# Side-chain swaps in a nanobody against a PqqD family protein

The target is an HPr-rel-A system PqqD family protein from Bacteroidota.

Target sequence: MTRIKKNIAISDSGFVFDPGTGDSYSLNPTGLEIVQLIKSGKDFQQVLAEMSIKYEVDPESFERYYYDFTTTLKQLRLTESDGED

Starting nanobody, numbered sequentially along the chain: EVQLVESGGGVVQPGRSLRLSCAASGFTFSSYRMHWVRQAPGKGLEWIGNIGNGDNIYYNPSLKSLVTISRDDSTNTLYLQMNSLRAEDTAIYYCARSDDEKPVIFLPRDLDSWGKGTLVTVSS

Predicted complex (target, then binder):
Amino acid sequence: MTRIKKNIAISDSGFVFDPGTGDSYSLNPTGLEIVQLIKSGKDFQQVLAEMSIKYEVDPESFERYYYDFTTTLKQLRLTESDGED
Amino acid sequence: EVQLVESGGGVVQPGRSLRLSCAASGFTFSSYRMHWVRQAPGKGLEWIGNIGNGDNIYYNPSLKSLVTISRDDSTNTLYLQMNSLRAEDTAIYYCARSDDEKPVIFLPRDLDSWGKGTLVTVSS
């Protein structure tokens, strides 16, 4: 389960700041929508359902996109650790 | 053959405004997210903001009230409007592009093509 660290600043325009590292990031519109859904507690199936309302979504392609994106967030240390490194 | 050419730099007095341009060629301009980045003398790179398709504009929060980014896809031109310039805004200003299909990018390291920059000197 993916959770965004509580101290990460995310603007409505997609700018992301990590005050712990001083690093900055930019989300594209799709990335911002997904992050907002993740922050509201949605899991993958719920994110897929909500994105499918707005867009023509191939579920298999979206699953790869979603997991690549959340893996990138983890590699950038923007997600909570579940007690493991 | 990707080329980004900044212009509009020069010497300007504090408190004045200045508009920079970036002429793009060699790629489908409307398909890319375009960025402004600056580097003050002896300092690291500072990301200013970017603009994607439509009204999709993102700013560095520390600069948000001072700058406006726009683009004209019919002329392949990116713009940076700077207001109330201060001595600390003296820098080389670069335009750059990124892949708009990537949902998150690390700034500024994920910018894949850069212009040569235009110097802005804010001096009395």
């Amino acid at each position: 389960m993916t959770r965004i660290k509580k101290n990460i600043a995310i603007s409505d325009s997609g700018f992301v700041f990590d005050p712990g590292t001083g690093d900055s990031y930019s989300l594209n519109p799709t990335g911002l929508e997904i992050v907002q859904l993740i922050k509201s507690g949605k899991d993958f199936q719920q994110v897929l359902a909500e994105m499918s309302i707005k867009y023509e979504v191939d579920p298999e392609s979206f699953e790869r996109y979603y997991y690549d994106f959340t893996t990138t967030l983890k590699q950038l240390r923007l997600t909570e650790s579940d007690g493991e490194d | 053959e990707v080329q980004l050419v900044e212009s509009g730099g020069g010497v300007v007095q504090p408190g004045r405004s200045l508009r920079l341009s970036c002429a793009a060629s060699g790629f489908t301009f409307s398909s890319y997210r375009m960025h402004w980045v600056r580097q003050a003398p002896g300092k690291g790179l500072e990301w200013i903001g970017n603009i994607g398709n439509g009204d999709n504009i993102y700013y560095n929060p520390s600069l948000k009230s001072l700058v406006t980014i726009s683009r004209d896809d019919s002329t392949n031109t990116l713009y940076l409007q700077m207001n109330s310039l201060r001595a600390e805004d003296t820098a080389i200003y670069y335009c750059a592009r990124s892949d708009d299909e990537k949902p998150v990018i690390f700034l500024p390291r994920d910018l894949d093509s850069w212009g040569k920059g235009t110097l802005v000197t804010v001096s009395s």

All the structures and binding outcomes here are computational estimates, and none has been measured.

1. What happens when the starting nanobody takes Tyr58Lys and Phe106Tyr together? Predicted binding is greatly reduced. The binder's Tyr58, in CDR2, rests against the target's Ser13 and Gly14, while Phe106, in CDR3, lies against the target's Asp23 and Tyr25. The variant cannot be placed reliably on the target, so its contacts are unknown. Trading a ring for a flexible, charged chain may be costly, but the added hydroxyl at 106 could also matter. The start remains the working design.

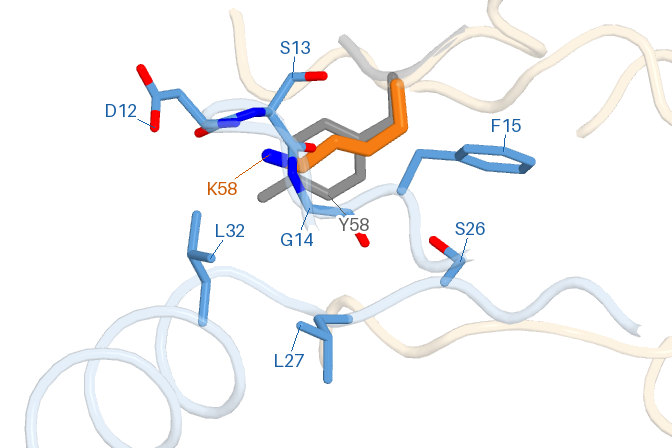
Tyr58Lys is overlaid on the earlier design's pose near the target's Ser13, Gly14 and Phe15, with the old side chain gray, the new one orange and target residues blue. Each close-up shows one of several predicted models, with close polar atoms joined by dashes; only those that persist from model to model count as bonds in the text.

2. How does Tyr58His fare alone? Computed binding goes down, and the swap is dropped. Histidine keeps a flat ring, though a smaller and more polar one, which may cover the target's Ser13 and Gly14 less well than tyrosine does. The modelled complex is too uncertain to confirm this.

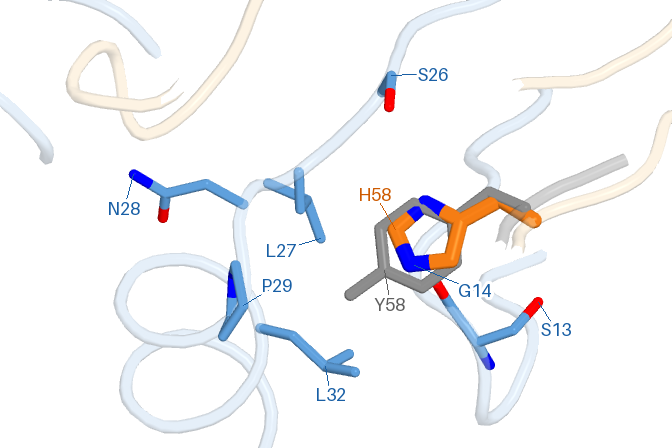
Tyr58His is shown with the target's Ser13, Gly14, Pro29 and Leu32.

3. What do Pro103Leu and Leu107Ala do in CDR3? The pair is predicted to diminish binding sharply and is set aside. The binder's Pro103 sits against the target's helical Tyr65 and Phe69 and shares a backbone hydrogen bond with its Asn28. Leu107 covers the target's strand residues Phe15, Ser24, Tyr25 and Ser26, and pairs with the Ser24 backbone. No dependable arrangement emerges for the variant. Losing proline may loosen the loop, and alanine may leave the strand surface uncovered.

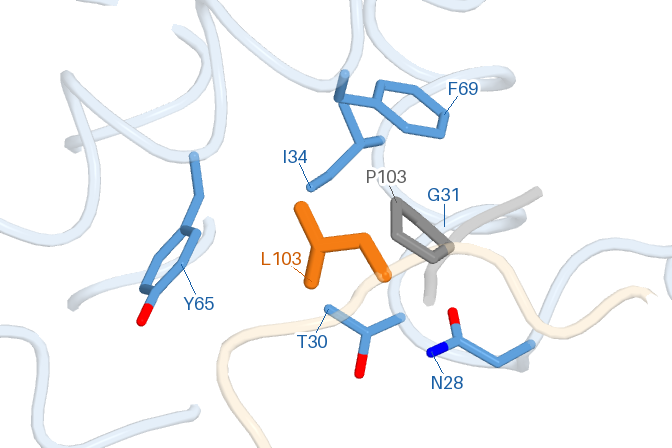
Pro103Leu appears beside the target's Asn28, Tyr65 and Phe69.

4. What follows from Phe106Gln alone? The nanobody is more likely to bind, by the model. Phenylalanine touches the target's Asp23 and Tyr25, whereas glutamine keeps only Tyr25, and the binder's framework Pro61 also loses contact with the target's Phe15. These losses do not explain the gain, although a polar amide may suit the surroundings of an aspartate better than a hydrophobic ring. Gln106 enters the working design.

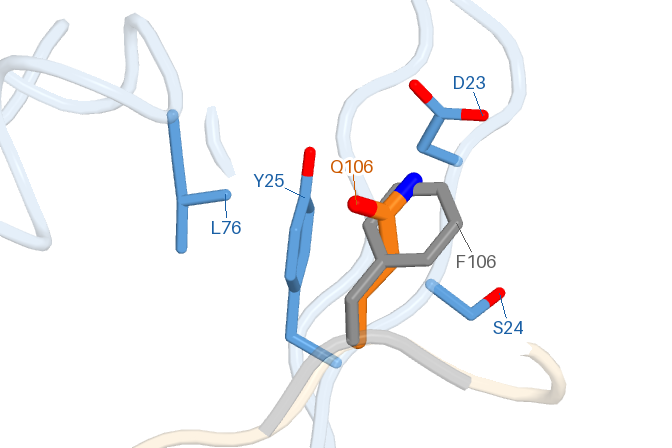
Phe106Gln is drawn with the target's Asp23, Ser24, Tyr25 and Leu76.

5. How does the working design respond to Pro103Ala? Computed binding falls steeply, so proline stays. The variant has no trustworthy pose, but this step isolates the position. Proline's ring probably both fills the space beside the target's Tyr65 and Phe69 and shapes the binder's backbone for its hydrogen bond with the target's Asn28. Alanine offers less surface and less restraint.

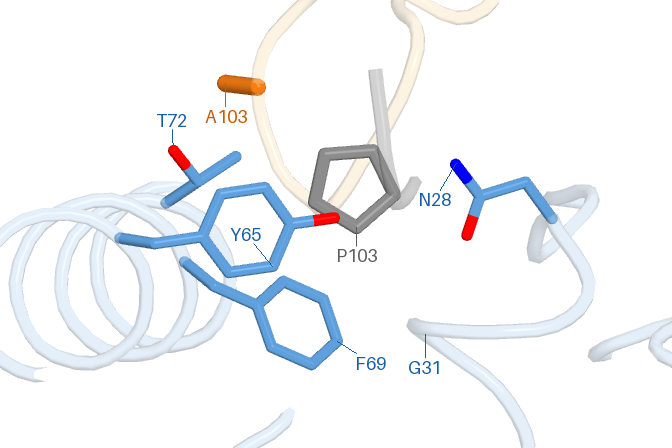
Pro103Ala is superimposed on the earlier design's pose, next to the target's Asn28, Tyr65 and Phe69.

6. What comes of combining Tyr58Asn, Pro103Phe and Leu107Ile? Predicted binding is much reduced, and none is kept. In the working design, Tyr58 now lies against the target's Ser13, Pro29 and Leu32, while Pro103 and Leu107 retain their earlier partners. Where the replacements would sit is unresolved. Given step 5, losing proline is a plausible cause, though the other swaps cannot be judged separately.

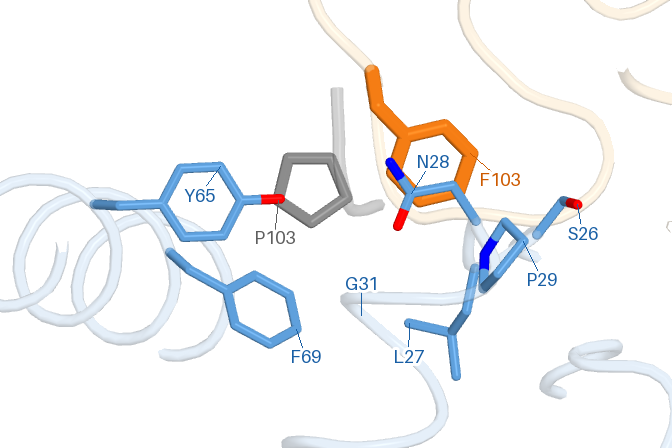
Pro103Phe is laid over the earlier design's pose among the target's Asn28, Gly31, Tyr65 and Phe69.

7. Which way do Tyr58Gly, Ile105His and Leu107Tyr move the prediction? The variant is far less likely to bind, by the model, and is discarded. The binder's Ile105 leans on the target's Ser26 and pairs with its backbone, much as Leu107 pairs with Ser24. Rings at 105 and 107 might disturb this strand-like pairing, while glycine removes the side chain at 58 altogether. Without a reliable complex, these remain inferences.

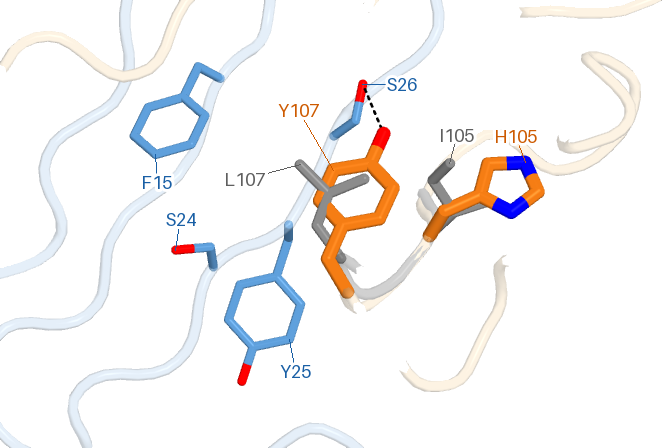
Leu107Tyr and Ile105His are shown with the target's Phe15, Ser24, Tyr25 and Ser26.

8. What is the effect of Asn56Trp with Val104Gln? Computed binding drops a long way, leaving the working design as it is. The binder's Asn56 touches the target's Pro29, and Val104 occupies a largely hydrophobic pocket formed by the target's Tyr25, Leu27, Phe69, Thr72 and Leu76. The new contacts cannot be assigned. Burying an amide in that pocket is probably unfavorable, and a bulky tryptophan at 56 may add crowding.

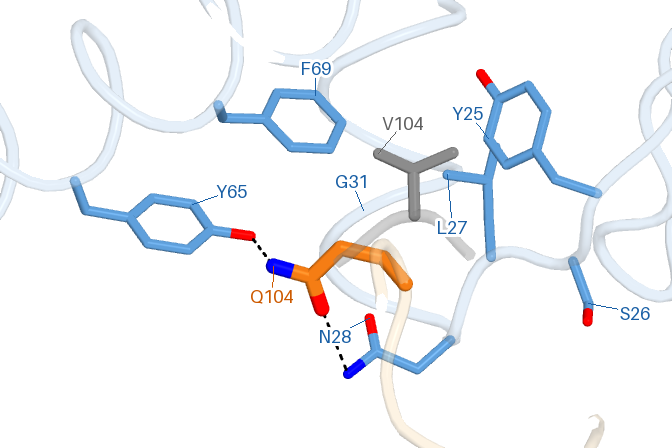
Val104Gln appears with the target's Tyr25, Leu27, Tyr65 and Phe69.

9. How do Asn50Ser, Asp100Gln and Lys102Tyr fare together? They are predicted to diminish binding greatly and are not retained. The binder's Asn50 hydrogen-bonds to the target's Ser26, and the backbones of Asp100 and Lys102 bond to the target's Asn28. Serine may be too short to reach, and new side chains at 100 and 102 could reshape the loop, but the variant's placement is too doubtful to tell.

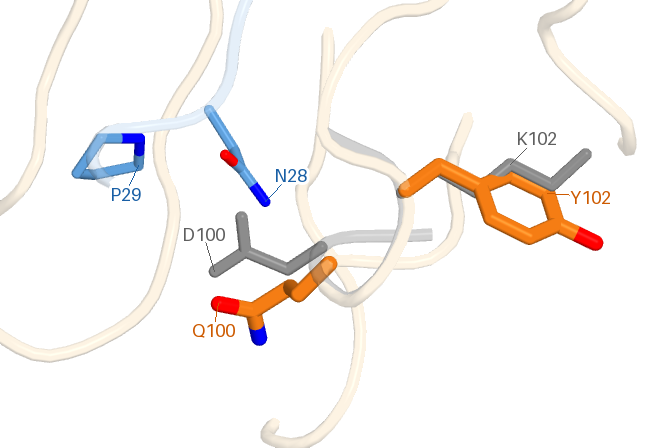
Asp100Gln and Lys102Tyr are drawn near the target's Asn28 and Pro29.

10. What do Asn50Val and Asn56Ser do in CDR2? Predicted binding is heavily reduced, and both asparagines stay. Valine's side chain cannot replace the hydrogen bond to the target's Ser26, and serine offers less surface to its Pro29. No clear binding mode is found. As in step 9, losing Asn50 is a possible cause, though neither step isolates it.

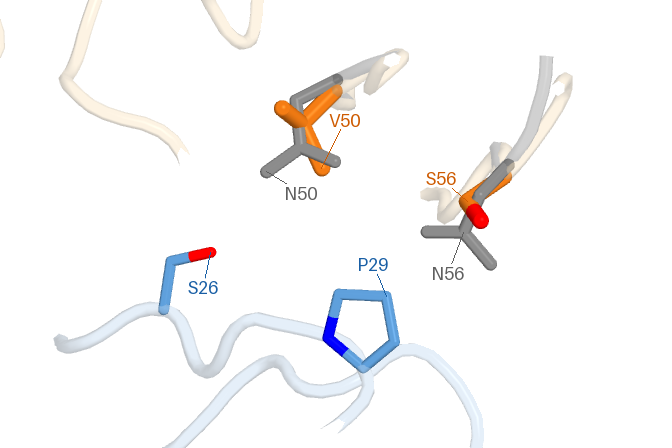
Asn50Val and Asn56Ser are overlaid on the earlier design's pose beside the target's Ser26 and Pro29.

11. What happens with Tyr58Arg and Ile105Phe? By the model, the nanobody is much less likely to bind, so neither is adopted. Arginine brings a charge to where tyrosine meets the target's Ser13 and nonpolar Pro29 and Leu32. Phenylalanine replaces a β-branched residue suited to the extended backbone alongside the target's Ser26. Either could be responsible, and no settled pose distinguishes them.

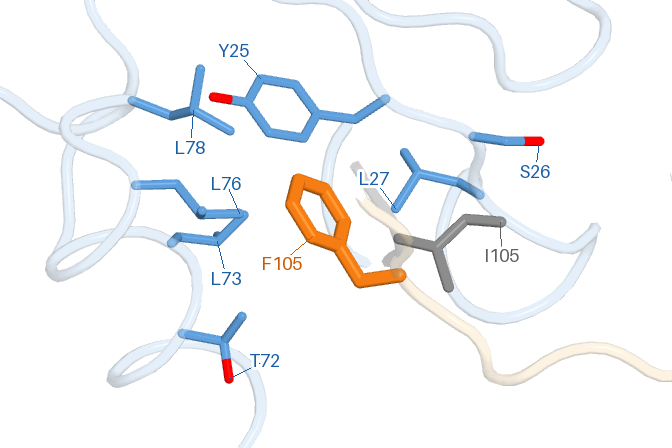
Ile105Phe is shown with the target's Tyr25, Ser26, Leu27 and Leu76.

12. How does Tyr58Asn work alongside Gln106Arg? Computed binding goes down sharply, and the pair is dropped. The swaps remove the ring beside the target's Ser13, Pro29 and Leu32 and lengthen the side chain that meets its Tyr25. The variant's own contacts are uncertain, so the loss could reflect either swap or their combination in this sequence.

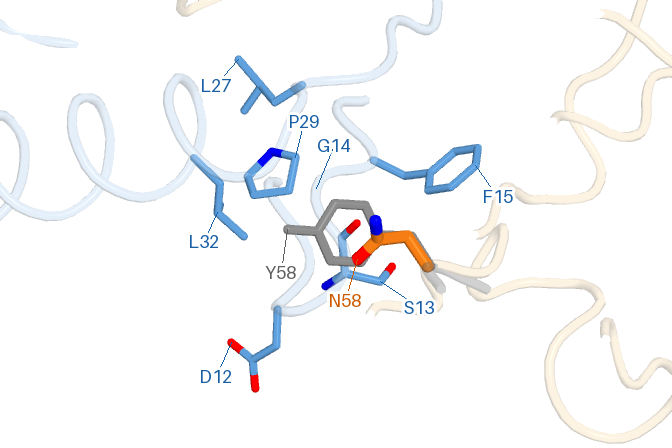
Tyr58Asn appears among the target's Ser13, Phe15, Pro29 and Leu32.

13. How does Val104Ile work alongside Gln106Arg? This pair is predicted to boost binding. The binder's Ile104 keeps the target's Tyr25, Leu27, Phe69 and Leu76 as neighbors and exchanges Thr72 for Leu73, suggesting that its extra carbon fills the pocket more fully. Arg106 stays against the target's Tyr25 and also reaches Leu76, plausibly through its long aliphatic stem. The credit cannot be divided, and both join the working design.

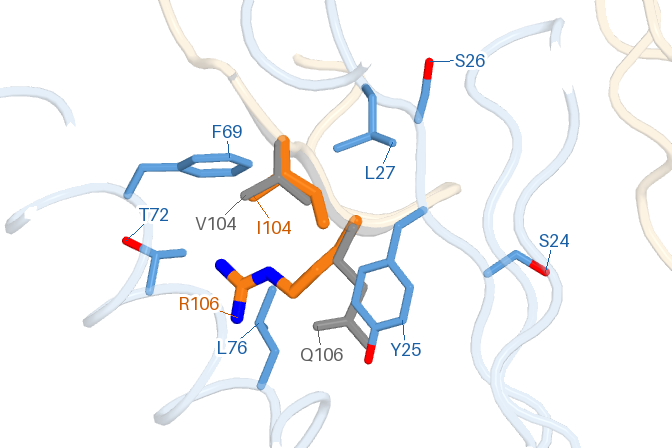
Val104Ile and Gln106Arg are drawn with the target's Tyr25, Leu27, Phe69 and Leu76.

14. What results from Arg33Lys and Asn56Asp? Predicted binding is greatly reduced, and the working design stands. The binder's Arg33, in CDR1, only grazes the target's Pro29, while Asn56 rests against it. These modest contacts do not explain so large a loss, and the variant has no credible placement. A new negative charge beside a nonpolar ring is one possible cost.

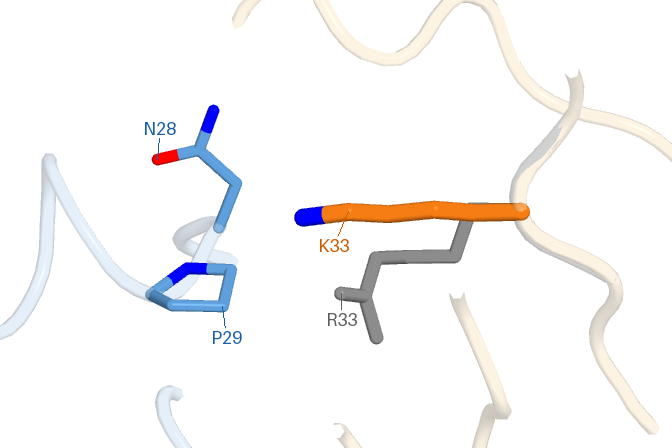
Arg33Lys is superimposed on the earlier design's pose near the target's Asn28 and Pro29.

15. What comes of Tyr58Asn, Leu107Gln and Arg109His together? Computed binding goes up, and all three are carried forward. The binder's Tyr58 lies against the target's Ser13, Asn28, Pro29 and Leu32. Asn58 instead nestles against Ser13 and Phe15, hydrogen-bonding to both backbones and to the Ser13 side chain. The binder's Gln107 gives up leucine's packing against the target's Phe15 and Ser26, but stays against Ser24 and Tyr25 and keeps the backbone pairing. It adds hydrogen bonds to the Ser24 and Ser26 side chains and the Tyr25 and Ser26 backbones. His109 makes no lasting contact where arginine brushes the target's Asp23, and the binder's Asn56 leaves the target's Pro29. The new polar network probably outweighs the lost packing. Since Asn58 also appears in the losses of steps 6 and 12, its value may depend on the surrounding sequence.

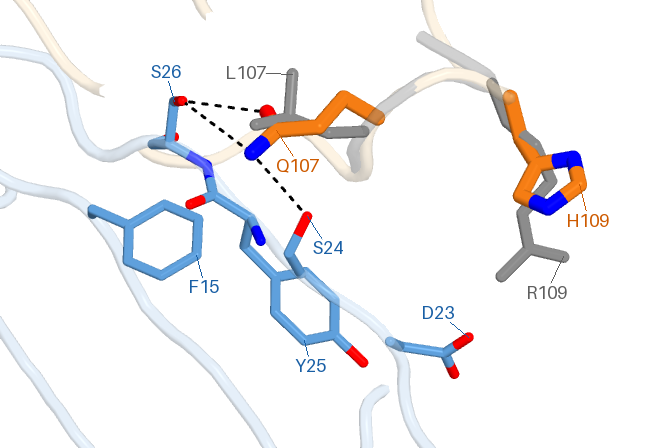
Leu107Gln and Arg109His are shown with the target's Phe15, Asp23, Ser24, Tyr25 and Ser26.

16. How does the working design take Glu101Ser, Ile104Asn and Ile105Tyr? It becomes far less likely to bind, by the model, and the swaps are discarded. The binder's Glu101 only skims the target's Asn28 and Tyr65, whereas Ile104 fills the hydrophobic pocket and Ile105 lies along the target's Ser26. The new interface is unresolved, but an amide at 104 echoes step 8, and a ring at 105 echoes steps 7 and 11.

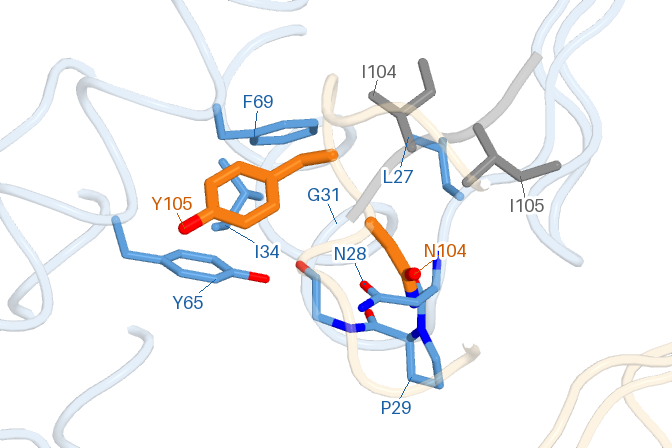
Ile104Asn and Ile105Tyr are laid over the earlier design's pose with the target's Leu27, Asn28, Tyr65 and Phe69.

17. What do Asn50Leu, Asp100Gln and Gln107Trp do? They are predicted to diminish binding substantially and are not kept. The binder's Leu50 and Gln100 make only glancing contact with the target's Ser26 and Asn28, respectively, in place of hydrogen bonds. Trp107 rests on the target's Ser24 with none of glutamine's hydrogen bonds, and the binder's Ile105 loses its packing against Ser26. Dismantling this polar network probably explains the drop, though no single swap can be blamed.

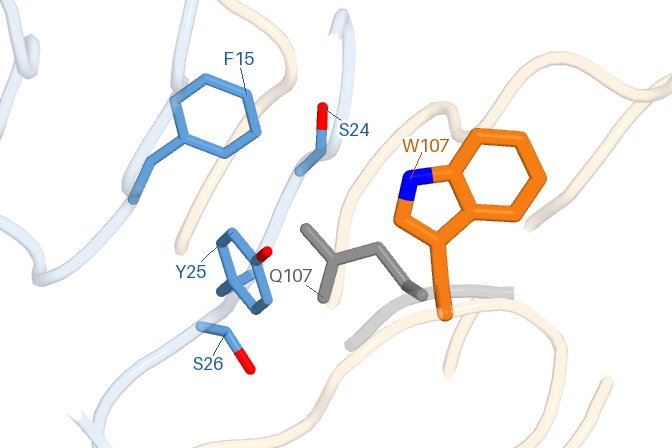
Gln107Trp appears beside the target's Phe15, Ser24, Tyr25 and Ser26.

The best design overall is that of step 15, which differs from the start by Tyr58Asn, Val104Ile, Phe106Arg, Leu107Gln and Arg109His. Its predicted binding is greatly improved over the start, and its interface is modelled with confidence.

Final nanobody: EVQLVESGGGVVQPGRSLRLSCAASGFTFSSYRMHWVRQAPGKGLEWIGNIGNGDNINYNPSLKSLVTISRDDSTNTLYLQMNSLRAEDTAIYYCARSDDEKPIIRQPHDLDSWGKGTLVTVSS

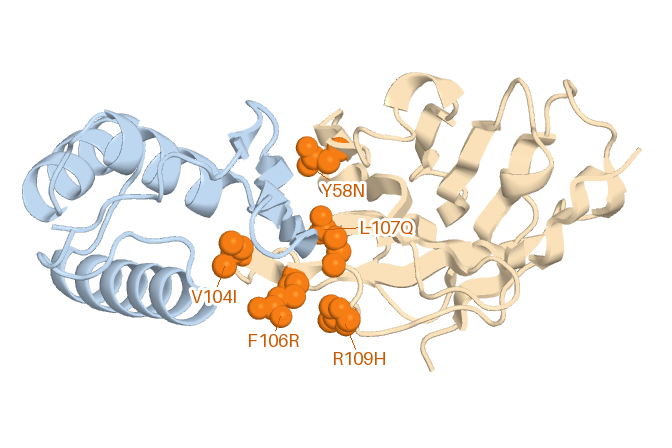
The whole final complex is shown with the target pale blue, the binder pale orange and the side chains that differ from the start as orange spheres.

Against this target, the predictions favor a CDR3 that pairs its backbone at 103, 105 and 107 with the target's Asn28, Ser26 and Ser24, supported by backbone bonds from binder positions 100 and 102 to Asn28. They favor proline at 103 against the target's Tyr65 and Phe69, a branched hydrophobic residue such as isoleucine in the pocket at 104, and isoleucine at 105. Long polar side chains suit the next positions: glutamine or arginine at 106 against the target's Tyr25, and glutamine at 107 bonding to its serine-bearing strand.

Outside CDR3, the favored design uses small amides. Asn50 bonds to the target's Ser26, Asn56 to its Ser13 backbone, and Asn58 to its Ser13 and Phe15, although Asn58 is favored only in the variant that also carries Ile104, Gln107 and His109. The binder's framework Trp47 and Pro61 supply nonpolar contact with the target's Phe15.

The clearest predicted liability is replacing the binder's Pro103, with histidine at 58 a milder one. Combined swaps also argue, less directly, against polar residues at 104, aromatic rings at 105 or 107, positive charge at 58, and giving up the asparagines at 50 and 56.